Researcher: The target is 3-oxoacyl-ACP reductase from Bacteria, and the binder is a nanobody. Both are numbered sequentially along the chains shown here.

Target sequence: MSSQPSFLKNFDFSGKRVCVTGAASGIGRAAALLFADLGATVHVADRDAAGLSAVVAERPRDLHAVQYDQADIASVEALAATVGNVDVLVNNAGVLIYEPLAELTWHDLHRLVSINLEGAIALTRLVGTRMIATGSGVVLHTGSQLTFNGAEFRAVYAATKAGISQFVKTAALEWGRHGVRVNCVAPGRTLTPMNSRLLSDPAAHAEAVGRIPLGRLGVPEDQAAAFVFLASDAASYITGQTLVVDGGWILP

Starting nanobody sequence: QVQLQESGGGLVQAGDSLRLSCAASGRTISLYTMGWFRQAPGKEREFVAASGYKTFYADSVKGRFTISRNNAKNTVYLQMNSLKPEDTAVYYCVAFYMDSNGFPDLDDDNAYWGQGTQVTVSS

In silico complex, binder last:
């Protein structure tokens, strides 16, 4: 432990400060725990106070909860002020709403755009501006494989995630000279505690994985590993990219 | 959003039949897979049945339970025949998206759950 090979030190986050949004559950939770296990101090941010308390209890010395609402710009500003300077931002908070496009409500349109696009961009601007002043930092967004293909009932969701991937390119171009990298992780189909119970049936499981080249559904830890890699110095020449982590699902 | 309310639970004897109903409001159920889960005291919530592009049953209920839906009434049903004491549980109705490749999105934020209805089967 006291002596690591030089390359493996790229994954030592001791002394690093990380902020993860959407961290009360799923991918955000898994990412926060992995950064903490690698030595980081992590702010875990979400609107779900009870979920945040549960996550913090797993690593109480390393995780620090911040309740906020990504639909509310003033709340996003308060979050940015609370976390201060961080080395890594994992901008993962978002919502998914299934609806036929012909039945899209203006409420759902506004909610999807304000959380997935407007609030995500605002947080990156506020936190990333401090990274520019420091001369170093990494911003990571959660995208979706729907950046690259369509799917029924997710038109606005897909548009917001494609917008994030495009935003990441321009932010990377502007901020690279300031030592700040900006990338996106695009998750595929992921097991959750509840869907795994339905998929315990062998026939249902076989059908759900039948078109995934790697032959399994993802788990939140697959995405967490990608976030840690992109946050690490091992990814120091990677910026402006969307990394698809889906077991090969989107390939034609 | 979809809001779900279960009804039809109660106390019955082993061997009896019972029909649960789940009324939906807010949106039509036609775009969703509709399902039933159950939770016995001290146990985790387990899958019972789902009706979407295909119909799925847990092995423990195959041949005894039938899920059906009436999209015009925005209602899903669970017909439970040959009830056993081990079927005693709170039964929850759920609406979730399942694509044509069989992937169920039961993430807490993407699934809609009812409040539950108690079924008690005495021997």
């Amino acid at each position: 432990m006291s002596s690591q090979p030089s390359f493996l030190k790229n994954f030592d986050f001791s002394g690093k400060r990380v902020c993860v949004t959407g961290a009360a559950s799923g991918i955000g939770r898994a990412a926060a725990l992995l950064f903490a296990d690698l030595g980081a101090t992590v702010h875990v941010a979400d609107r779900d106070a009870a979920g945040l308390s549960a996550v913090v209890a797993e690593r109480p010395r390393d995780l620090h909860a911040v309740q906020y609402d990504q639909a509310d710009i003033a709340s996003v500003e308060a979050l940015a002020a609370t976390v201060g300077n961080v080395d890594v931002l994992v901008n993962n908070a978002g919502v998914l709403i299934y609806e036929p496009l012909a039945e899209l409500t203006w409420h759902d349109l506004h909610r999807l755009v304000s959380i997935n696009l407007e609030g995500a961009i605002a947080l990156t601007r506020l936190v990333g501006t401090r990274m520019i002043a420091t001369g170093s930092g990494v911003v990571l967004h959660t995208g979706s494989q729907l950046t690259f293909n369509g799917a029924e009932f997710r038109a606005v969701y897909a548009a917001t995630k494609a917008g994030i991937s495009q935003f990441v390119k321009t932010a990377a171009l502007e901020w690279g000279r300031h030592g700040v990298r900006v990338n996106c992780v695009a998750p595929g189909r992921t097991l959750t505690p509840m869907n795994s119970r339905l998929l315990s049936d062998p026939a249902a499981h076989a059908e759900a994985v039948g078109r995934i080249p790697l032959g399994r559904l993802g788990v939140p830890e697959d995405q967490a590993a990608a976030f840690v890699f992109l946050a690490s110095d091992a990814a120091s020449y990677i910026t402006g990219q969307t990394l698809v982590v889906d077991g090969g699902w989107i390939l034609p | 959003q979809v809001q779900l309310q279960e009804s039809g639970g109660g106390l019955v004897q082993a061997g009896d039949s019972l029909r649960l109903s789940c009324a939906a409001s807010g949106r039509t159920i036609s775009l969703y897979t509709m399902g039933w889960f159950r939770q016995a005291p001290g146990k985790e919530r387990e899958f019972v049945a789902a009706s979407g592009y295909k119909t799925f049953y847990a092995d423990s209920v195959k041949g005894r339970f039938t899920i059906s839906r009436n999209n015009a009434k925005n209602t899903v049903y669970l017909q439970m025949n040959s009830l056993k004491p081990e079927d005693t549980a709170v039964y929850y109705c759920v609406a979730f998206y399942m694509d044509s490749n069989g992937f169920p999105d039961l993430d807490d934020d993407n699934a809609y759950w009812g409040q539950g209805t108690q079924v008690t089967v005495s021997s």

Modeller: Structures and outcomes here are all computed, not measured: each effect on binding is a call based on how a structure prediction model scores the interface.

Researcher: Can D105->F, in CDR3, be regarded as beneficial for engagement of the target?

Modeller: No, it is predicted to be detrimental. In the starting design, the binder's D105 hydrogen-bonds to the target's Y98 and packs against it. F105 keeps the packing but loses the hydrogen bond, probably because its side chain has no polar group. Nearby, binder D109 gains a salt bridge with target R111, and N110 gains hydrogen bonds to the backbone of L96 and Y98. However, L31 loses its packing on F153, and P104 loses its backbone hydrogen bond to N195. D105 stays in the incumbent.

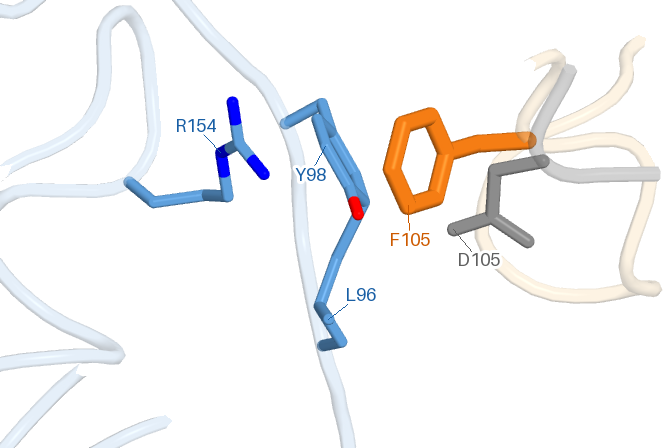
Binder change D105->F, with the old side chain in gray, the new one in orange and target residues L96, Y98 and R154 in blue. Dashes in these pictures mark polar contacts in a single prediction; a bond that most other predictions lack is treated as absent in the text.

Researcher: Does Y53->L, in CDR2, render the binder less effective at binding the target?

Modeller: Yes, less effective, by prediction. Y53 hydrogen-bonds to the target's E207, an acidic residue. Leucine's side chain cannot form that bond, which may be why the change fails. The model cannot place the variant with confidence, so it offers no replacement contacts to examine. Y53 stays.

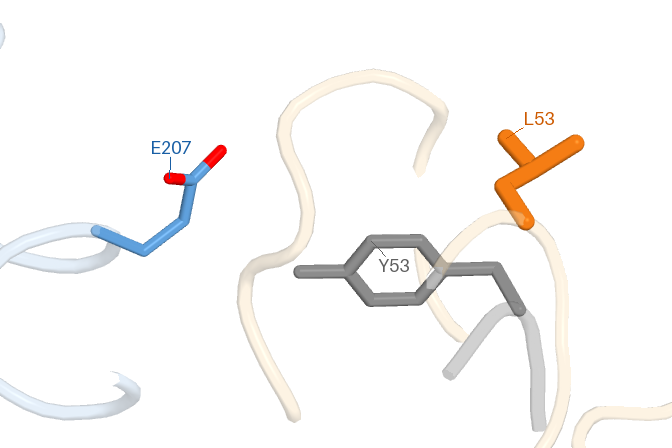
Binder change Y53->L beside target residue E207.

Researcher: Does the K54->P/F96->P/P104->S variant, with one change in CDR2 and two in CDR3, retain less affinity for the target than the incumbent?

Modeller: Yes, it is predicted to retain far less. K54 forms a salt bridge with target E207, and F96 packs on L198. P104 packs on N195, L198 and L199, and its backbone hydrogen-bonds to N195. No reliable placement emerges for the variant. Proline carries no charge to pair with E207, and serine offers less nonpolar surface than proline, so both ends of this patch plausibly suffer. The three changes come together, so none can be singled out. The incumbent is unchanged.

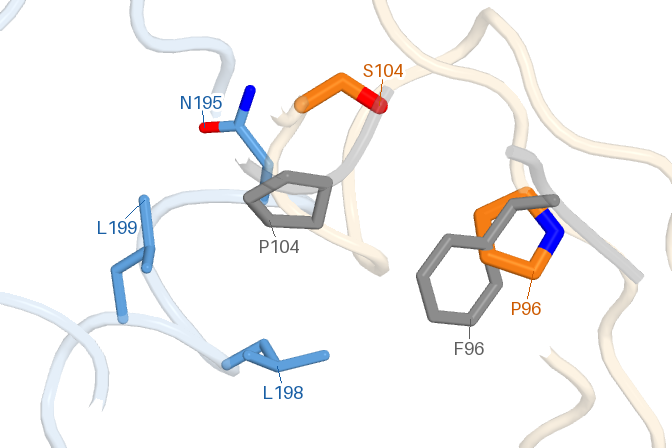
Binder changes P104->S and F96->P, laid onto the earlier design's pose, with target residues N195, L198 and L199.

Researcher: Suppose Y53->F/K54->I/D99->N were present, two changes in CDR2 and one in CDR3. Would this binder become a poorer binder of the target?

Modeller: Yes, a much poorer one, according to the model. Y53 hydrogen-bonds to target E207, K54 forms a salt bridge with the same residue, and D99 forms one with target R189. The replacements remove one hydroxyl and two charges, a likely reason for the drop, though the share of each is unknown. The variant's own contacts cannot be read with any assurance. All three original residues remain.

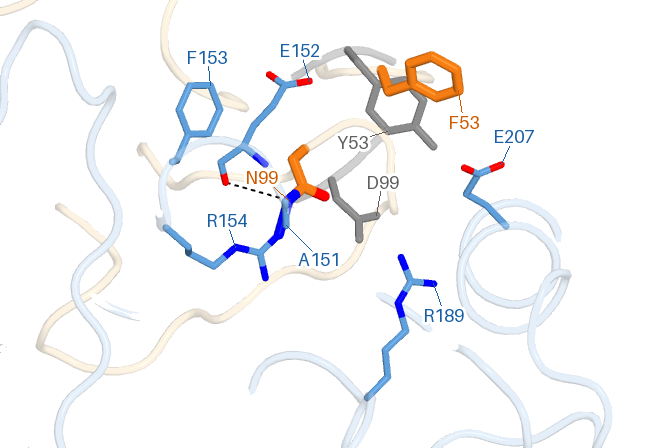
Binder changes D99->N and Y53->F, with target residues A151, E152, F153, R154, R189 and E207.

Researcher: Can L31->P/F96->L/M98->R, one change in CDR1 and two in CDR3, be regarded as beneficial for engagement of the target?

Modeller: No, it is predicted to be strongly detrimental. L31 packs on the target's P100 and F153, while F96 and M98 both pack on L198. Arginine at 98 puts a charge where a nonpolar side chain meets leucine, which may be costly. Still, the changes are not tested separately, and the model gives no trustworthy pose for the variant. The incumbent keeps L31, F96 and M98.

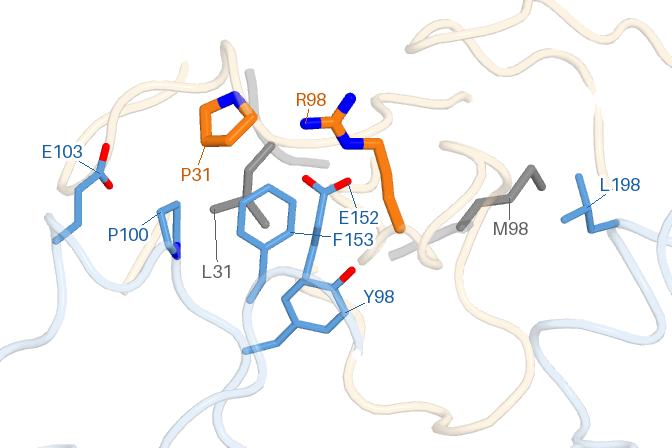
Binder changes L31->P and M98->R, with target residues Y98, P100, E103, E152, F153 and L198.

Researcher: Does D99->E, in CDR3, render the binder less effective at binding the target?

Modeller: Yes, less effective, the prediction says. D99 forms a salt bridge with the target's R189. Glutamate carries the same negative charge, so charge alone does not explain the loss; its longer side chain may fit less well. The predicted pose is too uncertain to show whether the salt bridge survives. D99 stays.

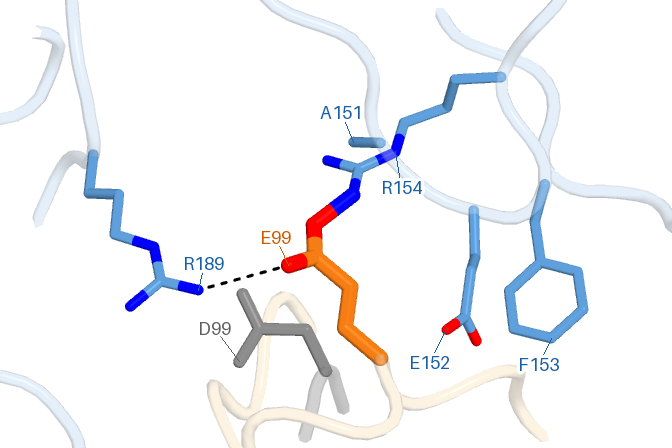
Binder change D99->E, with target residues A151, E152, F153, R154 and R189.

Researcher: Does the D107->Y variant, also in CDR3, retain less affinity for the target than the incumbent?

Modeller: Yes, it is predicted to retain far less. Yet D107 makes only slight contact with the target's T192, so the contacts do not explain so large a drop. The variant has no dependable pose that might reveal more. D107 is kept.

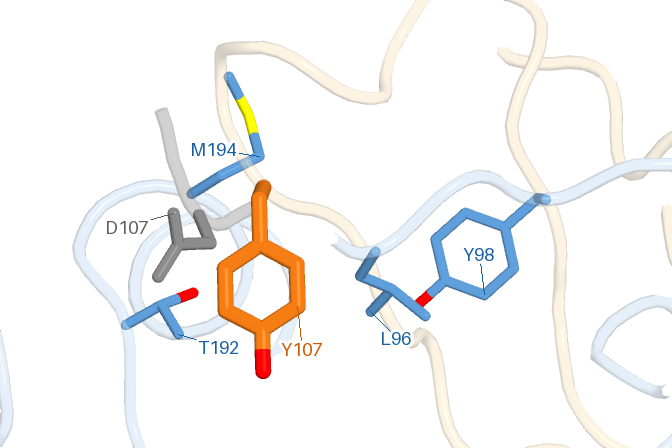
Binder change D107->Y, with target residues L96, Y98, T192 and M194.

Researcher: Suppose Y53->W/Y97->L/P104->L were present, one change in CDR2 and two in CDR3. Would this binder become a poorer binder of the target?

Modeller: Yes, a poorer one, in the model's estimate. Y53 hydrogen-bonds to target E207. Y97 packs on Y98, F153 and R154. P104 packs on N195, L198 and L199 and has a backbone hydrogen bond to N195. Leucine at 97 gives up an aromatic ring that sits against two aromatic target residues, a possible contributor. The grouping prevents firmer blame, and the variant's placement is unclear. None of the three is carried forward.

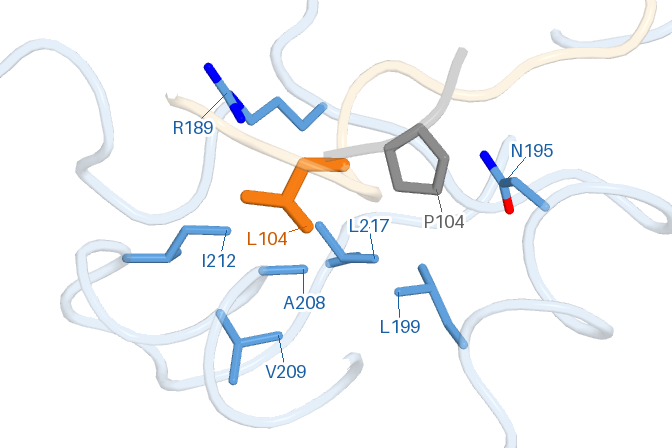
Binder change P104->L, laid onto the earlier design's pose, with target residues R189, N195, L199, A208, V209, I212 and L217.

Researcher: Can N110->Q, near the end of CDR3, be regarded as beneficial for engagement of the target?

Modeller: No, it is predicted to be detrimental. N110 packs on the target's L96. Glutamine has the same kind of polar group on a longer side chain, so size is the likelier problem. The model finds no clear pose for it, which leaves that unconfirmed. N110 stays.

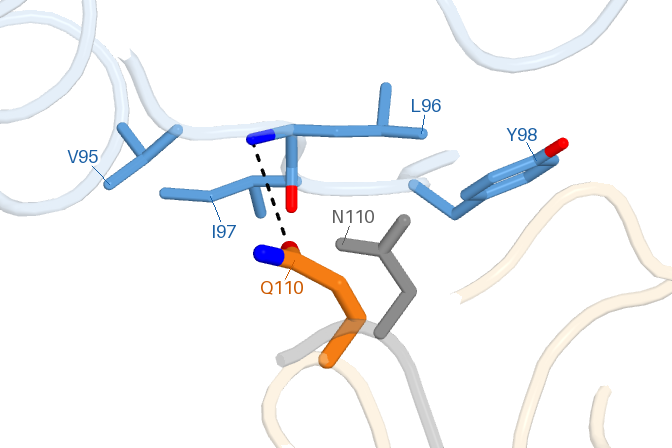
Binder change N110->Q, with target residues V95, L96, I97 and Y98.

Researcher: Does S100->R/P104->F/D105->E, all in CDR3, render the binder less effective at binding the target?

Modeller: No, more effective, by prediction, and this candidate becomes the incumbent. S100 only grazes target E207, whereas R100 packs on E152 and forms a backbone hydrogen bond to it. F104 keeps P104's packing on N195, L198 and L199, while its backbone hydrogen bond moves from N195 to Y98. E105 loses D105's hydrogen bond to Y98 but packs on both L96 and Y98.

The whole pose shifts. Y97 adds packing on E99 and P100, and D99 on E152. In exchange, L31 loses F153, F37 loses M194 and M98 loses L198. Arginine's positive charge probably suits acidic E152, but the gain belongs to the three changes jointly.

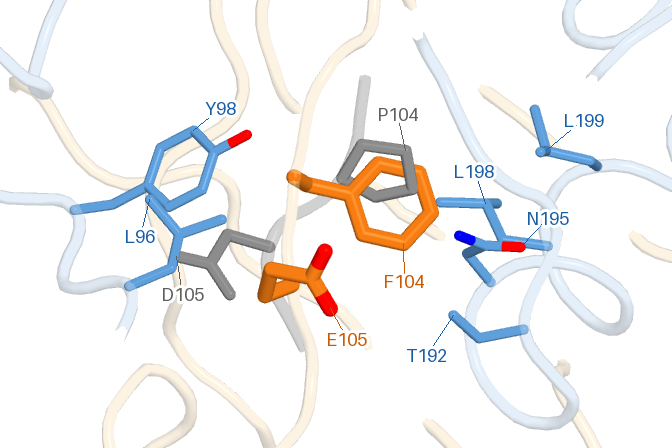
Binder changes P104->F and D105->E, with the old binder laid onto the new pose and target residues L96, Y98, T192, N195, L198 and L199.

Researcher: Does the D99->Q variant, built on this new incumbent, retain less affinity for the target?

Modeller: Yes, it is predicted to retain far less. In the shifted pose, D99 packs on target E152 and F153 and forms a salt bridge with R154. Glutamine is neutral and cannot form that salt bridge, a likely reason for the loss. The variant's pose is not reliable enough to list new contacts. D99 remains.

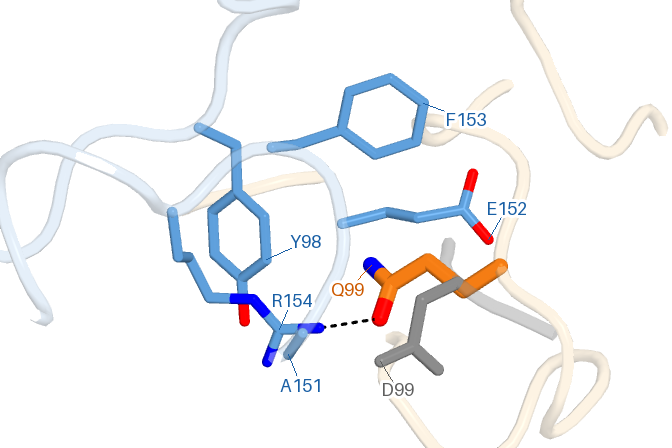
Binder change D99->Q, with target residues Y98, A151, E152, F153 and R154.

Researcher: Suppose F104->V were present, alone, in CDR3. Would this binder become a poorer binder of the target?

Modeller: Yes, a much poorer one, the model predicts. F104 packs on target N195, L198 and L199, with a backbone hydrogen bond to Y98. V104 has only faint contact with Y98 and N195. Valine is smaller and probably fills too little of this patch. Elsewhere, D99 loses its packing on E152 and F153, and R100 loses its backbone hydrogen bond to E152. Because this change stands alone, it shows that the incumbent depends on F104 rather than valine here.

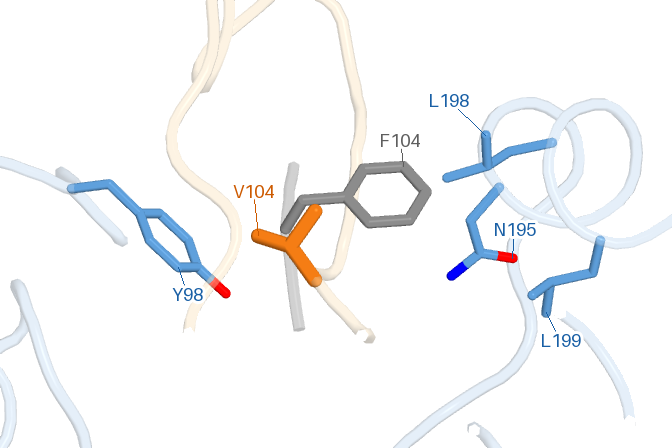
Binder change F104->V, with target residues Y98, N195, L198 and L199.

Researcher: Can Y97->F/N101->G/L106->I, all in CDR3, be regarded as beneficial for engagement of the target?

Modeller: No, it is predicted to be strongly detrimental. Y97 packs on target Y98, E99, P100 and F153 and hydrogen-bonds to E103; F97 keeps only the packing on Y98 and F153. N101 hydrogen-bonds to R211, packs on W249 and has a backbone hydrogen bond to R189; G101 has just a backbone-to-backbone hydrogen bond with A208. I106 still packs on M194, as L106 does.

D99 gains a salt bridge with R189 but loses its packing on E152. Framework residues E44 and R45 lose their bonds to R197. Phenylalanine lacks tyrosine's hydroxyl and glycine has no side chain to offer, so both may contribute. The incumbent stands.

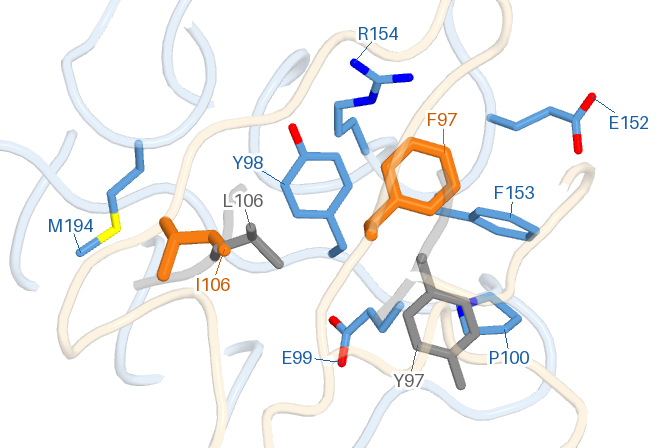
Binder changes Y97->F and L106->I, with target residues Y98, E99, P100, E152, F153, R154 and M194.

Researcher: Does A50->S/Y97->R/F104->H, one change in CDR2 and two in CDR3, render the binder less effective at binding the target?

Modeller: Yes, far less effective, by prediction. A50 has no steady contact with the target. Y97 has the broad packing just described and its hydrogen bond to E103, while F104 packs on N195, L198 and L199. Histidine is more polar than phenylalanine and may suit the leucines less. The combination hides each change's share, and the variant's pose is unresolved. All three original residues stay.

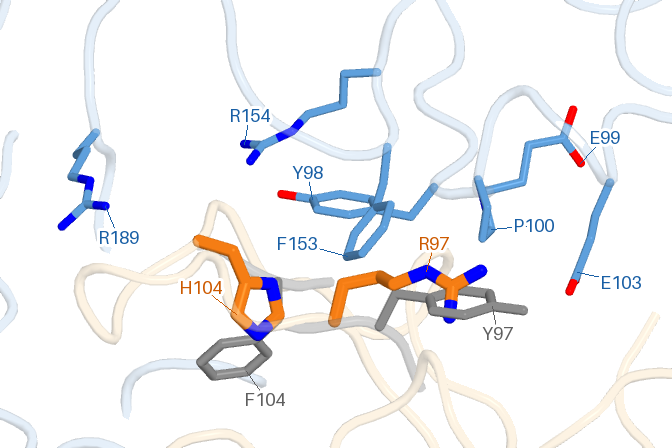
Binder changes Y97->R and F104->H, with target residues Y98, E99, P100, E103, F153, R154 and R189.

Researcher: Does the Y53->R variant, in CDR2, retain less affinity for the target than the incumbent?

Modeller: No, it is predicted to hold more, and it becomes the new incumbent. In the shifted pose, Y53 packs on target E207. R53 instead forms a salt bridge with E152, and nearby F56 gains packing on A203. Opposite charges offer a natural explanation, and here the change is tested alone.

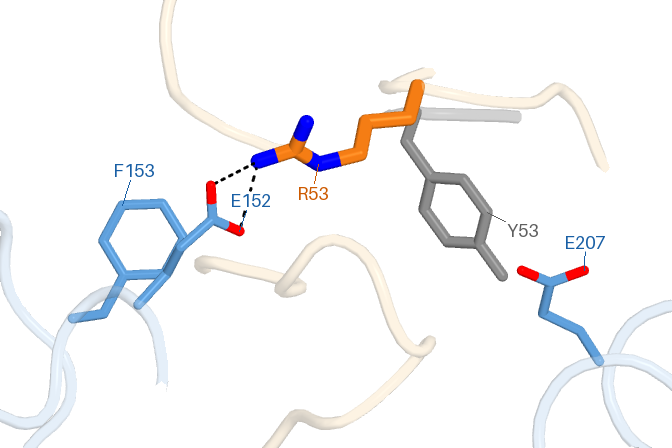
Binder change Y53->R, with target residues E152, F153 and E207.

Researcher: Which design is the overall best?

Modeller: This last one, with S100->R/P104->F/D105->E and Y53->R. It is predicted to be far better than the start, though confidence in its interface is only moderate.

Final nanobody sequence: QVQLQESGGGLVQAGDSLRLSCAASGRTISLYTMGWFRQAPGKEREFVAASGRKTFYADSVKGRFTISRNNAKNTVYLQMNSLKPEDTAVYYCVAFYMDRNGFFELDDDNAYWGQGTQVTVSS

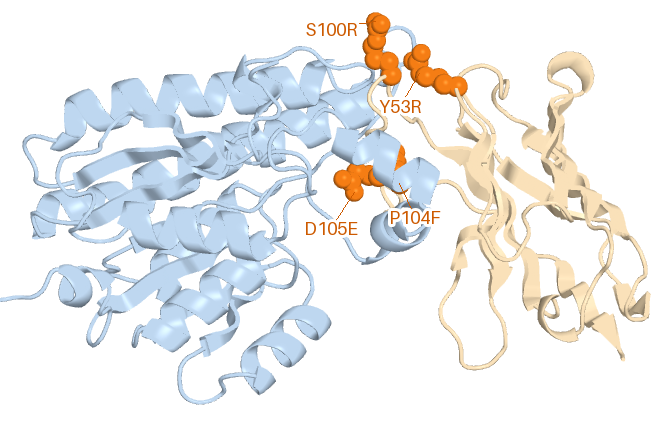
The whole final complex, with the target in pale blue, the binder in pale orange and the side chains that differ from the start as orange spheres.

Researcher: What does this target want from a binder?

Modeller: The predictions favor four things.

First, a bulky aromatic at 104 against the target's N195, L198 and L199. Valine fails there alone; serine, leucine and histidine fail only within groups, so their own effects are less certain. F47 and F96 also pack on L198.

Second, positive charge facing the target's acidic residues. R53 pairs with E152 and K54 with E207, while R100 packs on E152. At 53, leucine fails alone; phenylalanine and tryptophan fail in company. Only the arginine is tested in the shifted pose.

Third, aspartate at 99, near the target's R154 and R189. Glutamate and glutamine each fail alone, so both the charge and the short length seem to matter.

Fourth, tyrosine at 97, for its packing and its hydrogen bond to E103, and asparagine at 110, beside L96 and Y98. The case for Y97 rests on grouped changes, while lengthening N110 to glutamine fails alone.

The predictions advise against phenylalanine at 105 in the starting pose, where it costs a hydrogen bond; glutamate is accepted there alongside R100 and F104. They also disfavor tyrosine at 107, for reasons the contacts leave open.